Engineer: The binder covers a largely hydrophobic surface of helices, a strand and a loop on a bacterial SCP2 domain-containing protein.

The target sequence is: MSLQILTDRITSILGTDSGLDATIKFKTDEGYVFIDSKVVPHTISNLDEDAECTFDVSVKNALKLLEGDLNPMMALMTGKLKIEGDMGVAMTIAKRFGGK

The starting nanobody is: QVQLQESGGGLVQAGGSLRLSCTTSGFTSPYYLDSWFRQAPGEEREFVGEIFSDKGRTRYADSVKGRFTISRDNAKNTFYLQMNSLKTEDTAVYYCARESVLLALSGNPDYLAPWGQGTQVTVSS

In silico complex, binder last:
């Protein structure tokens, strides 16, 4: 149920050309959202593909993060969100979306 | 507030090797990256390479790939740049840096630790 909601929300936020130039994966309790933002239009799938940067987070918490109902700093400090892989990619995302 | 101190620079002949150190002190939140930059006279500061805190993964600028290696010793609060097969174009002041992902996500402008004085590397032919 909610994995498709998350996938649709991510698709809406990124649009067809986000400028991130990275591969990103959400690893969730309900499955995966894999994004290749190195191509235009971006490709998004629910397959478990290798990504430069992976966010380990539940679907519920991912939706709260995207809606502004969960502070990203608190999520990382409490373990509700974990980041794996390329911290340069993570930093790019943080700089672009930080403070939301 | 984390503080960074570069050391280990000097004069070396082309083809030689040199190891730079960056000693860190003070507080750093989790999820950060450590990096090396360099600046030759009259040029902009150029990215050299970085190492990630969670798994030790590294990334390098194409100009140094295969010749430079970054490593970390968390017990000594130090990370290193091993420079091999040095070329005259590697001559620069080298700076280490640390960026906090947590602080950047919160919108805090202090996510980048202040630059140090750097350490001079001069490669002679």
């Amino acid at each position: 149920m909610s994995l498709q909601i998350l996938t649709d929300r991510i698709t809406s936020i990124l649009g067809t050309d986000s400028g991130l130039d990275a591969t990103i994966k959400f690893k969730t309790d309900e499955g995966y959202v894999f994004i290749d933002s190195k191509v235009v239009p971006h490709t998004i799938s629910n397959l478990d593909e290798d990504a430069e940067c992976t966010f380990d987070v539940s679907v519920k918490n991912a939706l709260k993060l995207l809606e502004g109902d969960l502070n990203p700093m608190m999520a990382l400090m409490t373990g509700k969100l974990k980041i794996e892989g390329d911290m340069g990619v993570a930093m790019t995302i943080a700089k672009r979306f930080g403070g939301k | 507030q984390v503080q960074l101190q570069e050391s280990g620079g000097g004069l070396v002949q082309a083809g030689g090797s040199l190891r730079l150190s960056c000693t860190t002190s003070g507080f750093t939140s989790p999820y950060y990256l450590d990096s090396w930059f360099r600046q030759a006279p009259g040029e902009e500061r150029e990215f050299v390479g970085e190492i990630f805190s969670d798994k030790g993964r590294t990334r390098y600028a194409d100009s140094v790939k295969g010749r430079f290696t970054i490593s970390r010793d968390n017990a000594k609060n130090t990370f290193y740049l091993q420079m091999n097969s040095l070329k005259t174009e590697d001559t620069a002041v080298y700076y280490c840096a640390r960026e906090s992902v947590l602080l950047a996500l919160s919108g805090n402008p202090d996510y980048l630790a202040p630059w140090g004085q750097g350490t001079q590397v001069t490669v002679s032919s």

How should I read the comparisons?

Analyst: Structures and outcomes alike are computed, so any change in binding is a prediction rather than a measurement. Numbering runs sequentially along each chain and follows no antibody scheme.

Engineer: The first step combines F52S and L105F. The binder's Phe52, in CDR2, rests on target Asp86 and Met87. Its Leu105, in CDR3, touches target Pro72, Leu76 and Ala94, with a backbone hydrogen bond to Gly99.

Analyst: The pair is predicted to strengthen binding greatly and becomes the running best. Ser52 hydrogen-bonds to the target backbone at Gly85 and Met87. Phe105 keeps the backbone bond and trades target Leu76 for Phe55 and Ile93. Either substitution could be responsible.

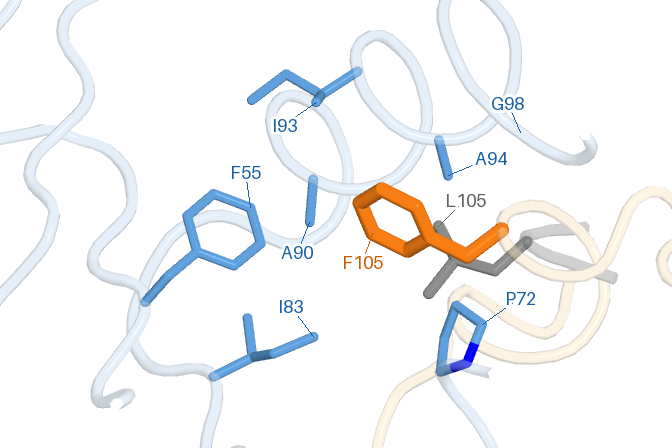
L105F is shown with the old side chain gray, the new one orange, and target residues including Phe55, Pro72 and Ile93 blue. Dashes in these pictures mark polar contacts in a single prediction; the text goes by what most predictions agree on, which may be fewer bonds.

Engineer: What if S52G removes that hydrogen-bonding serine, while F105L takes the ring away from target Phe55 and Ile93?

Analyst: The modelled interface improves, and this variant is carried forward. Gly52 only grazes target Met87, which binder Asp54 now contacts, and Leu105 sits on target Pro72 and Ala94. The sole difference from the start is now F52G, so that substitution accounts for the net gain. Removing the bulky ring may let CDR2 settle against the target.

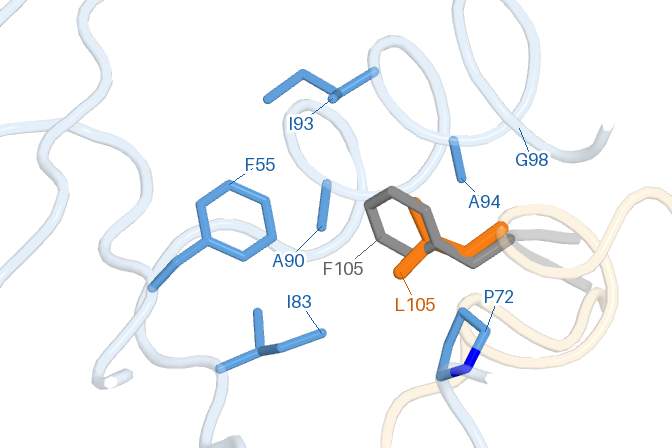
F105L is shown near target Phe55, Pro72, Ile93 and Ala94.

Engineer: How about L102W with Y111V? In CDR3, Leu102 lies against target Pro72, Met73 and Leu76, and Tyr111 against target Lys95.

Analyst: That scores far below the running best. Trp102 exchanges target Pro72 for Met77, and Val111 hardly reaches target Lys95. The indole may be too bulky, the valine too short, or both.

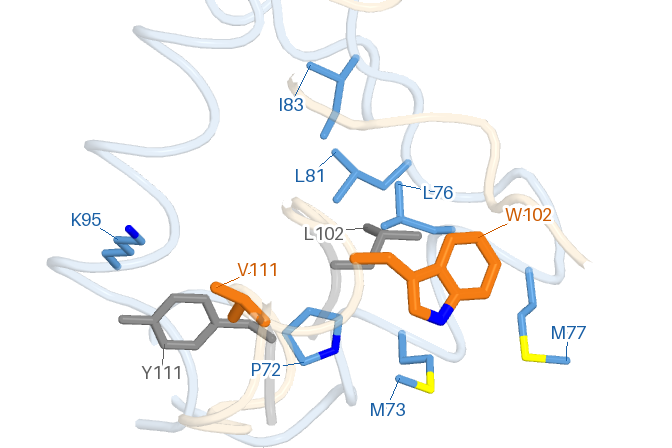
L102W and Y111V appear with target Pro72, Met73, Leu76, Met77 and Lys95.

Engineer: The binder's Ala104 touches target Met91 and Ala94. What does A104M do?

Analyst: It is predicted to weaken binding sharply. Methionine adds contact with target Lys95, but in CDR1, Ser29, Pro30 and Leu33 lose their respective contacts with target Met73, Leu76 and Met91. A longer side chain here probably props the binder away from the surface.

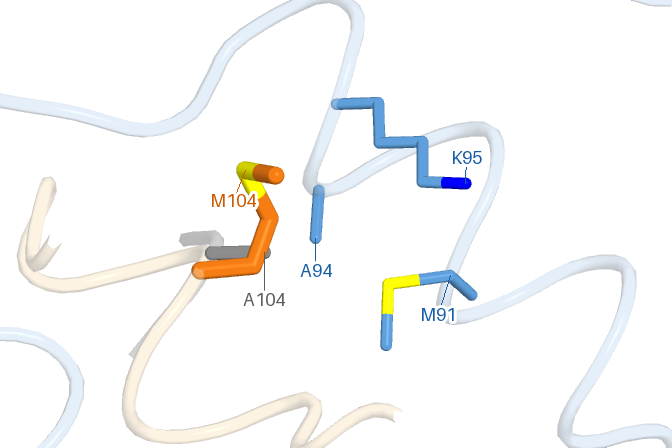
A104M is drawn beside target Met91, Ala94 and Lys95.

Engineer: And V101L? The binder's Val101 sits on target Ala90 and Met91.

Analyst: The modelled interface deteriorates badly. Leucine also reaches target Ala94, yet binder Ser29 and Pro30 lose their contacts, and binder Leu102 leaves target Pro72. Both side chains are hydrophobic, so the likely problem is size or shape.

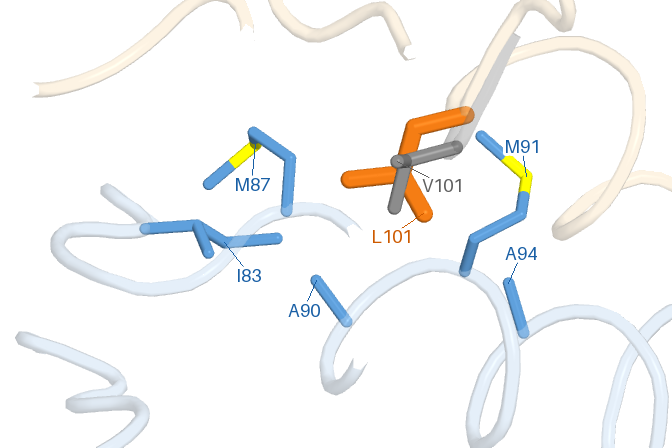
V101L is shown among target Met87, Ala90, Met91 and Ala94.

Engineer: Next come Y31F and G52D. In CDR1, Tyr31 contacts target Leu76, Lys82, Ile83 and Met87 and hydrogen-bonds to the Ile83 backbone. Gly52 just brushes target Met87.

Analyst: Together they are predicted to impair binding severely. Phe31 lacks the hydroxyl for that bond and also loses target Lys82. Asp52 bonds to the backbone of target Met87 but brings a negative charge close to target Asp86, while binder Asp54 loses its bond to target Gly85. Repulsion and lost hydrogen bonds may both contribute.

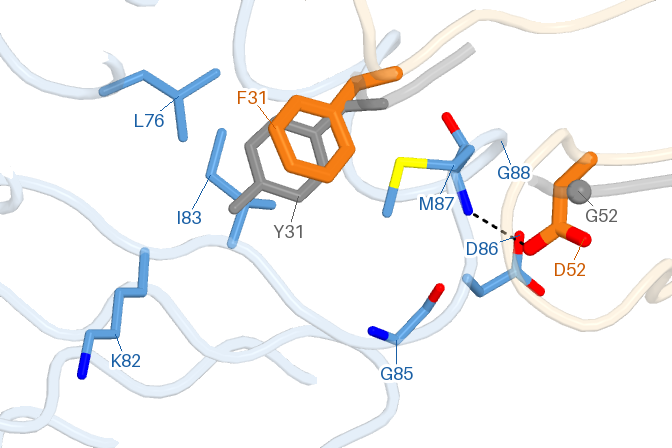
Y31F and G52D appear with target Leu76, Ile83, Asp86 and Met87.

Engineer: What about S100A with A104L? The binder's Ser100 skims target Met91, while Ala104 rests on target Met91 and Ala94.

Analyst: This variant scores far below the running best. It cannot be placed reliably on the target, so its contacts are unknown. Crowding at binder position 104 would fit the methionine result, though the serine substitution could matter too.

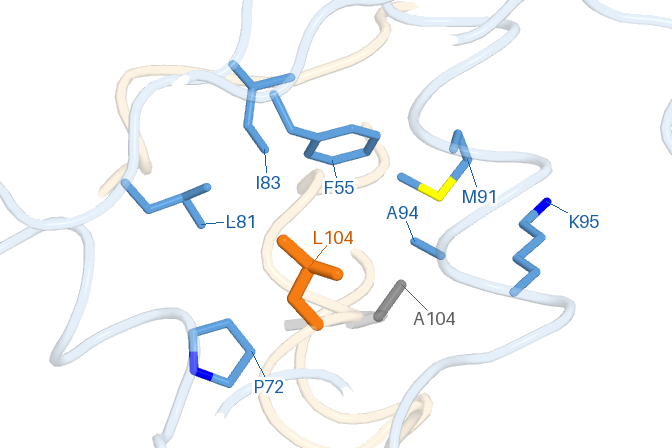
A104L is overlaid on the earlier design's pose, with target Met91, Ala94 and Lys95 among the residues drawn.

Engineer: Suppose Y32R is paired with L105F. The binder's Tyr32 has marginal contact with target Met87, and Leu105 meets target Pro72, Ala94 and the Gly99 backbone.

Analyst: Binding is predicted to weaken greatly, and there is no dependable pose to explain why. Phe105 appears in an earlier improved variant, which casts suspicion on the arginine, but that variant also has serine at binder position 52.

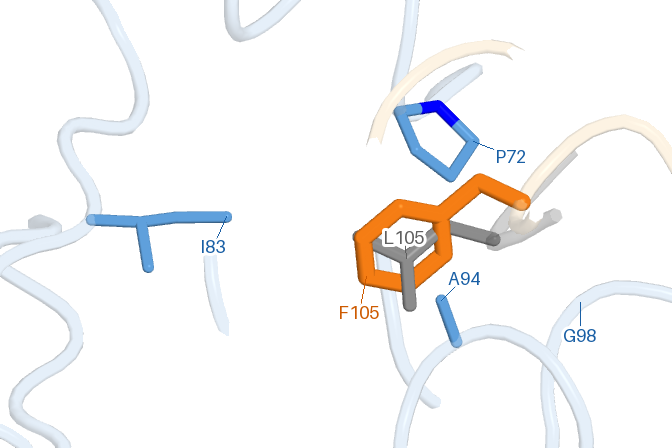
L105F is drawn with target Pro72, Ile83, Ala94 and Gly98.

Engineer: Then Y31R with L105Q? Tyr31 lies against target Leu76, Lys82, Ile83 and Met87, and Leu105 against target Pro72 and Ala94.

Analyst: The pair scores far below the running best, and its placement is uncertain. Putting charged or polar groups against mostly nonpolar patches is plausibly costly, since they must shed water, but the two effects cannot be separated.

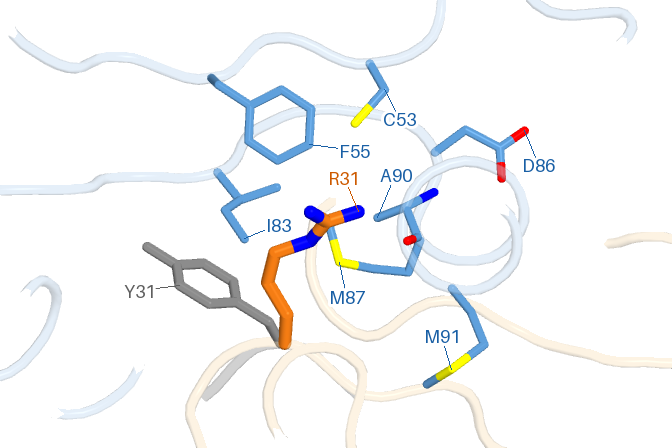
Y31R is superimposed on the earlier design's pose, with target Ile83, Asp86, Met87 and Met91.

Engineer: Consider L105V and G107I. Leu105 covers target Pro72 and Ala94, and binder Gly107 lightly touches target Gly98 and Gly99.

Analyst: Here the modelled interface deteriorates markedly. Val105 keeps leucine's contacts and adds target Met73, while Ile107 finds no stable partner. Binder Ser29 and Pro30 lose their contacts, and Val101 leaves target Ala90. These beta-branched residues may distort CDR3, particularly where one replaces a flexible glycine.

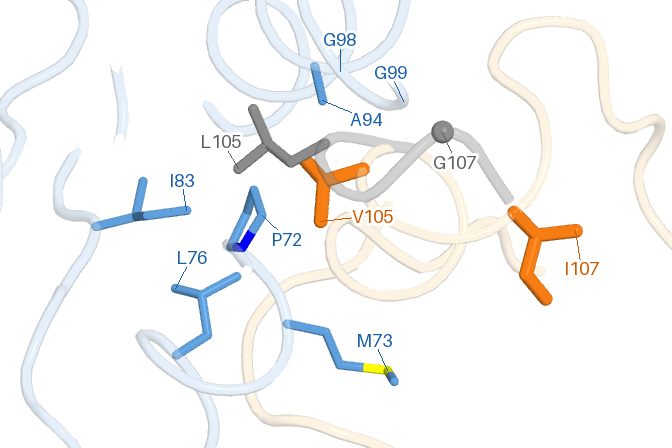
L105V and G107I appear near target Pro72, Met73, Ala94, Gly98 and Gly99.

Engineer: What happens with S100D and A113E? Ser100 scarcely meets target Met91, and binder Ala113 has no consistent target contact.

Analyst: Predicted binding is essentially unchanged, so the running best stays. Neither new side chain engages the target any further. Elsewhere, binder Phe27 gains target Met73 and binder Ser106 gains target Pro72, while Leu105 loses its backbone bond to target Gly99.

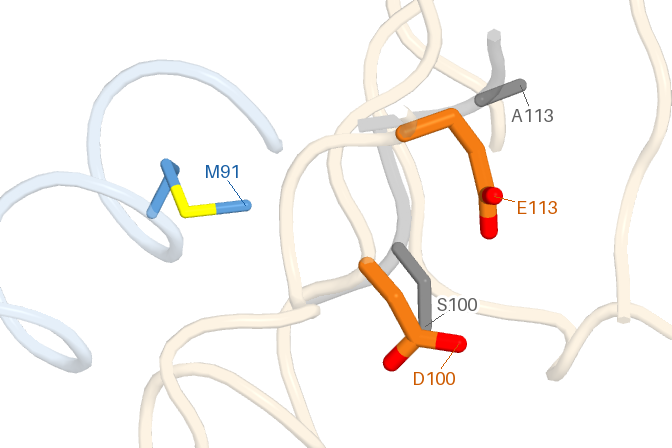
S100D and A113E are shown with target Met91.

Engineer: How do E99L and A104L fare? The binder's Glu99 touches target Met91 and forms a salt bridge with target Lys95. Ala104 sits on target Met91 and Ala94.

Analyst: They are predicted to impair binding heavily, leaving no trustworthy pose. Leucine cannot form the salt bridge, and position 104 again gains bulk, so either could be the cause.

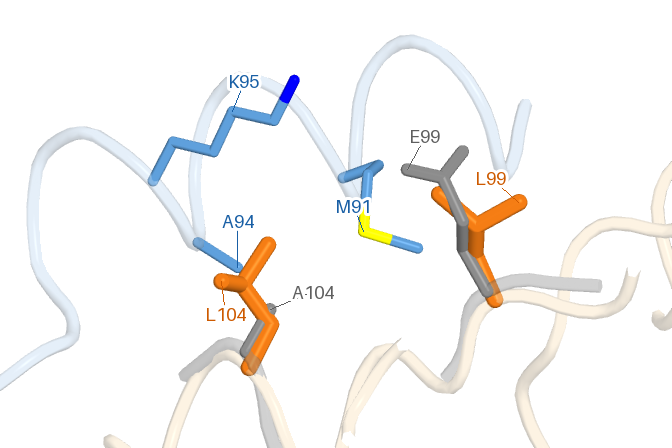
E99L and A104L are drawn beside target Met91, Ala94 and Lys95.

Engineer: And S100D alone, at the serine that skims target Met91?

Analyst: It scores above the running best and replaces it. Asp100 still only grazes Met91. Binder Phe27 and Ser106 again gain target Met73 and Pro72, and Leu105 again loses its backbone bond. The benefit may be indirect, through loop shape. A113E apparently cancels it in the paired variant, for reasons the contacts do not reveal.

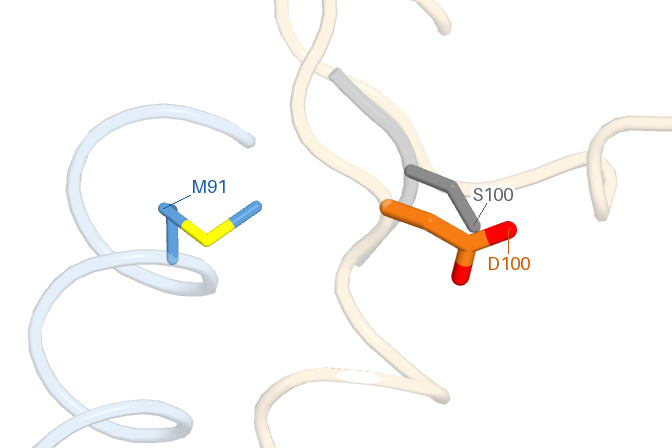
S100D is shown next to target Met91.

Engineer: With Asp100 in place, Ala104 touches target Ala94 and Lys95. What does A104L do by itself?

Analyst: It is predicted to weaken binding substantially. Leucine keeps the same partners, and neighbouring CDR3 residues gain contacts. However, binder Phe27 and Pro30 come off target Met73 and Leu76, and Tyr31 loses its bond to target Ile83. Bulk here again seems to dislodge CDR1.

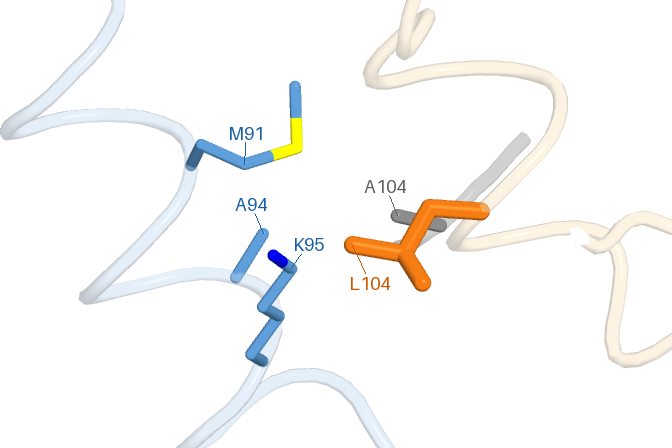
A104L appears with target Met91, Ala94 and Lys95, with the old binder laid onto the new pose.

Engineer: What if V101L accompanies A104L? Val101 contacts target Ala90 and Met91, and Ala104 contacts target Ala94 and Lys95.

Analyst: The combination scores below the running best. Leu101 swaps target Ala90 for Leu76, Leu104 keeps alanine's partners, and the same CDR1 contacts disappear, again suggesting crowding. The contacts do not explain why the penalty is milder than in either single-substitution step.

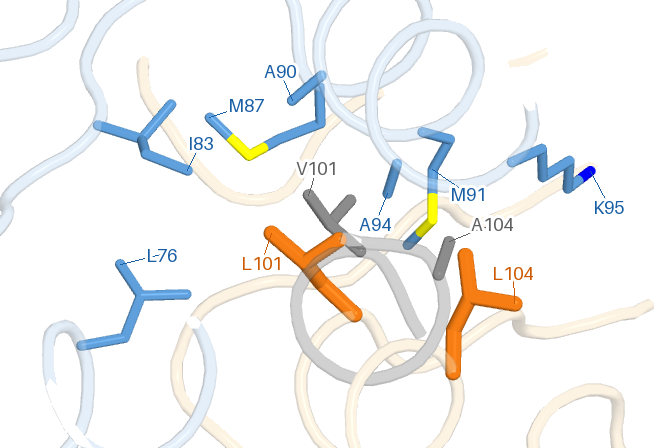
V101L and A104L are shown among target Leu76, Ala90, Met91, Ala94 and Lys95.

Engineer: And Y31F alone? Tyr31 now rests on target Leu76, Ile83 and Met87 and hydrogen-bonds to the Ile83 backbone.

Analyst: The modelled interface deteriorates. Phenylalanine preserves the packing but loses the hydrogen bond, which suggests that the hydroxyl itself helps anchor CDR1 to the target's strand.

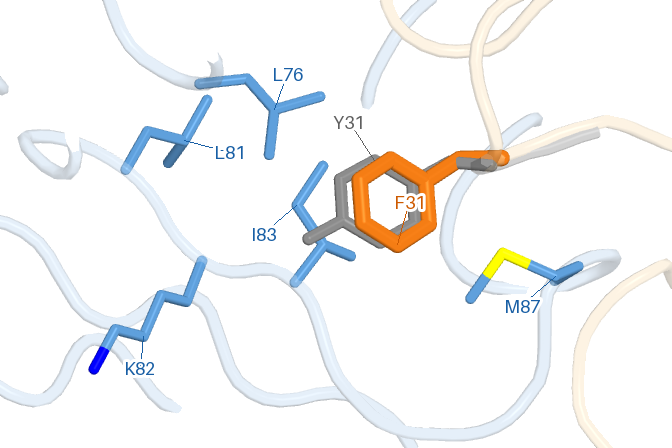
Y31F is drawn with target Leu76, Lys82, Ile83 and Met87.

Engineer: Which design ranks highest overall?

Analyst: The one carrying F52G and S100D, which scores far above the start and has a confidently predicted interface.

Its sequence is: QVQLQESGGGLVQAGGSLRLSCTTSGFTSPYYLDSWFRQAPGEEREFVGEIGSDKGRTRYADSVKGRFTISRDNAKNTFYLQMNSLKTEDTAVYYCAREDVLLALSGNPDYLAPWGQGTQVTVSS

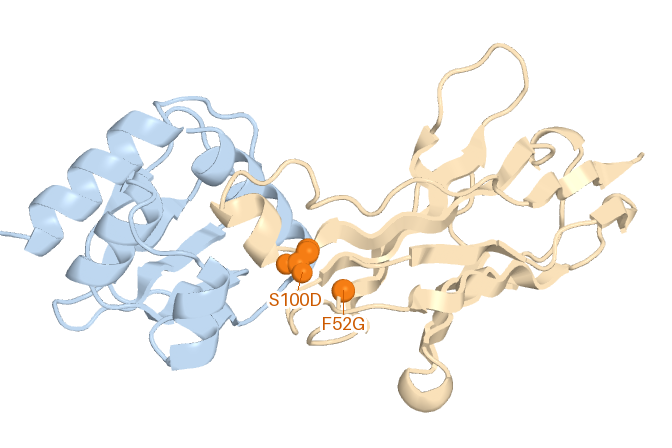
The whole complex shows the target in pale blue and the binder in pale orange, with orange spheres marking F52G and S100D.

Engineer: So what does this target want from a binder?

Analyst: The predictions favor a closely fitted hydrophobic centre with polar anchors. Binder Tyr31 supplies a ring and a hydrogen bond to target Ile83. Binder Leu33 and Val101 cover the area around target Met91, while binder Leu102 and Leu105 span target Pro72, Met73, Leu76 and Ala94. Binder Arg57 and Glu99 pair with target Asp86 and Lys95, binder Asp54 bonds to target Gly85, and binder Tyr111 leans on target Lys95, although no step isolates those roles.

On the binder, the predictions also prefer glycine at 52, aspartate at 100, valine at 101 and alanine at 104. They disfavor removing the Tyr31 hydroxyl or enlarging 101 or 104, where extra bulk comes with lost CDR1 contacts. Less certainly, since the evidence comes from paired substitutions, they argue against an acid beside target Asp86 and against charged or strongly polar replacements at binder positions 31 and 105.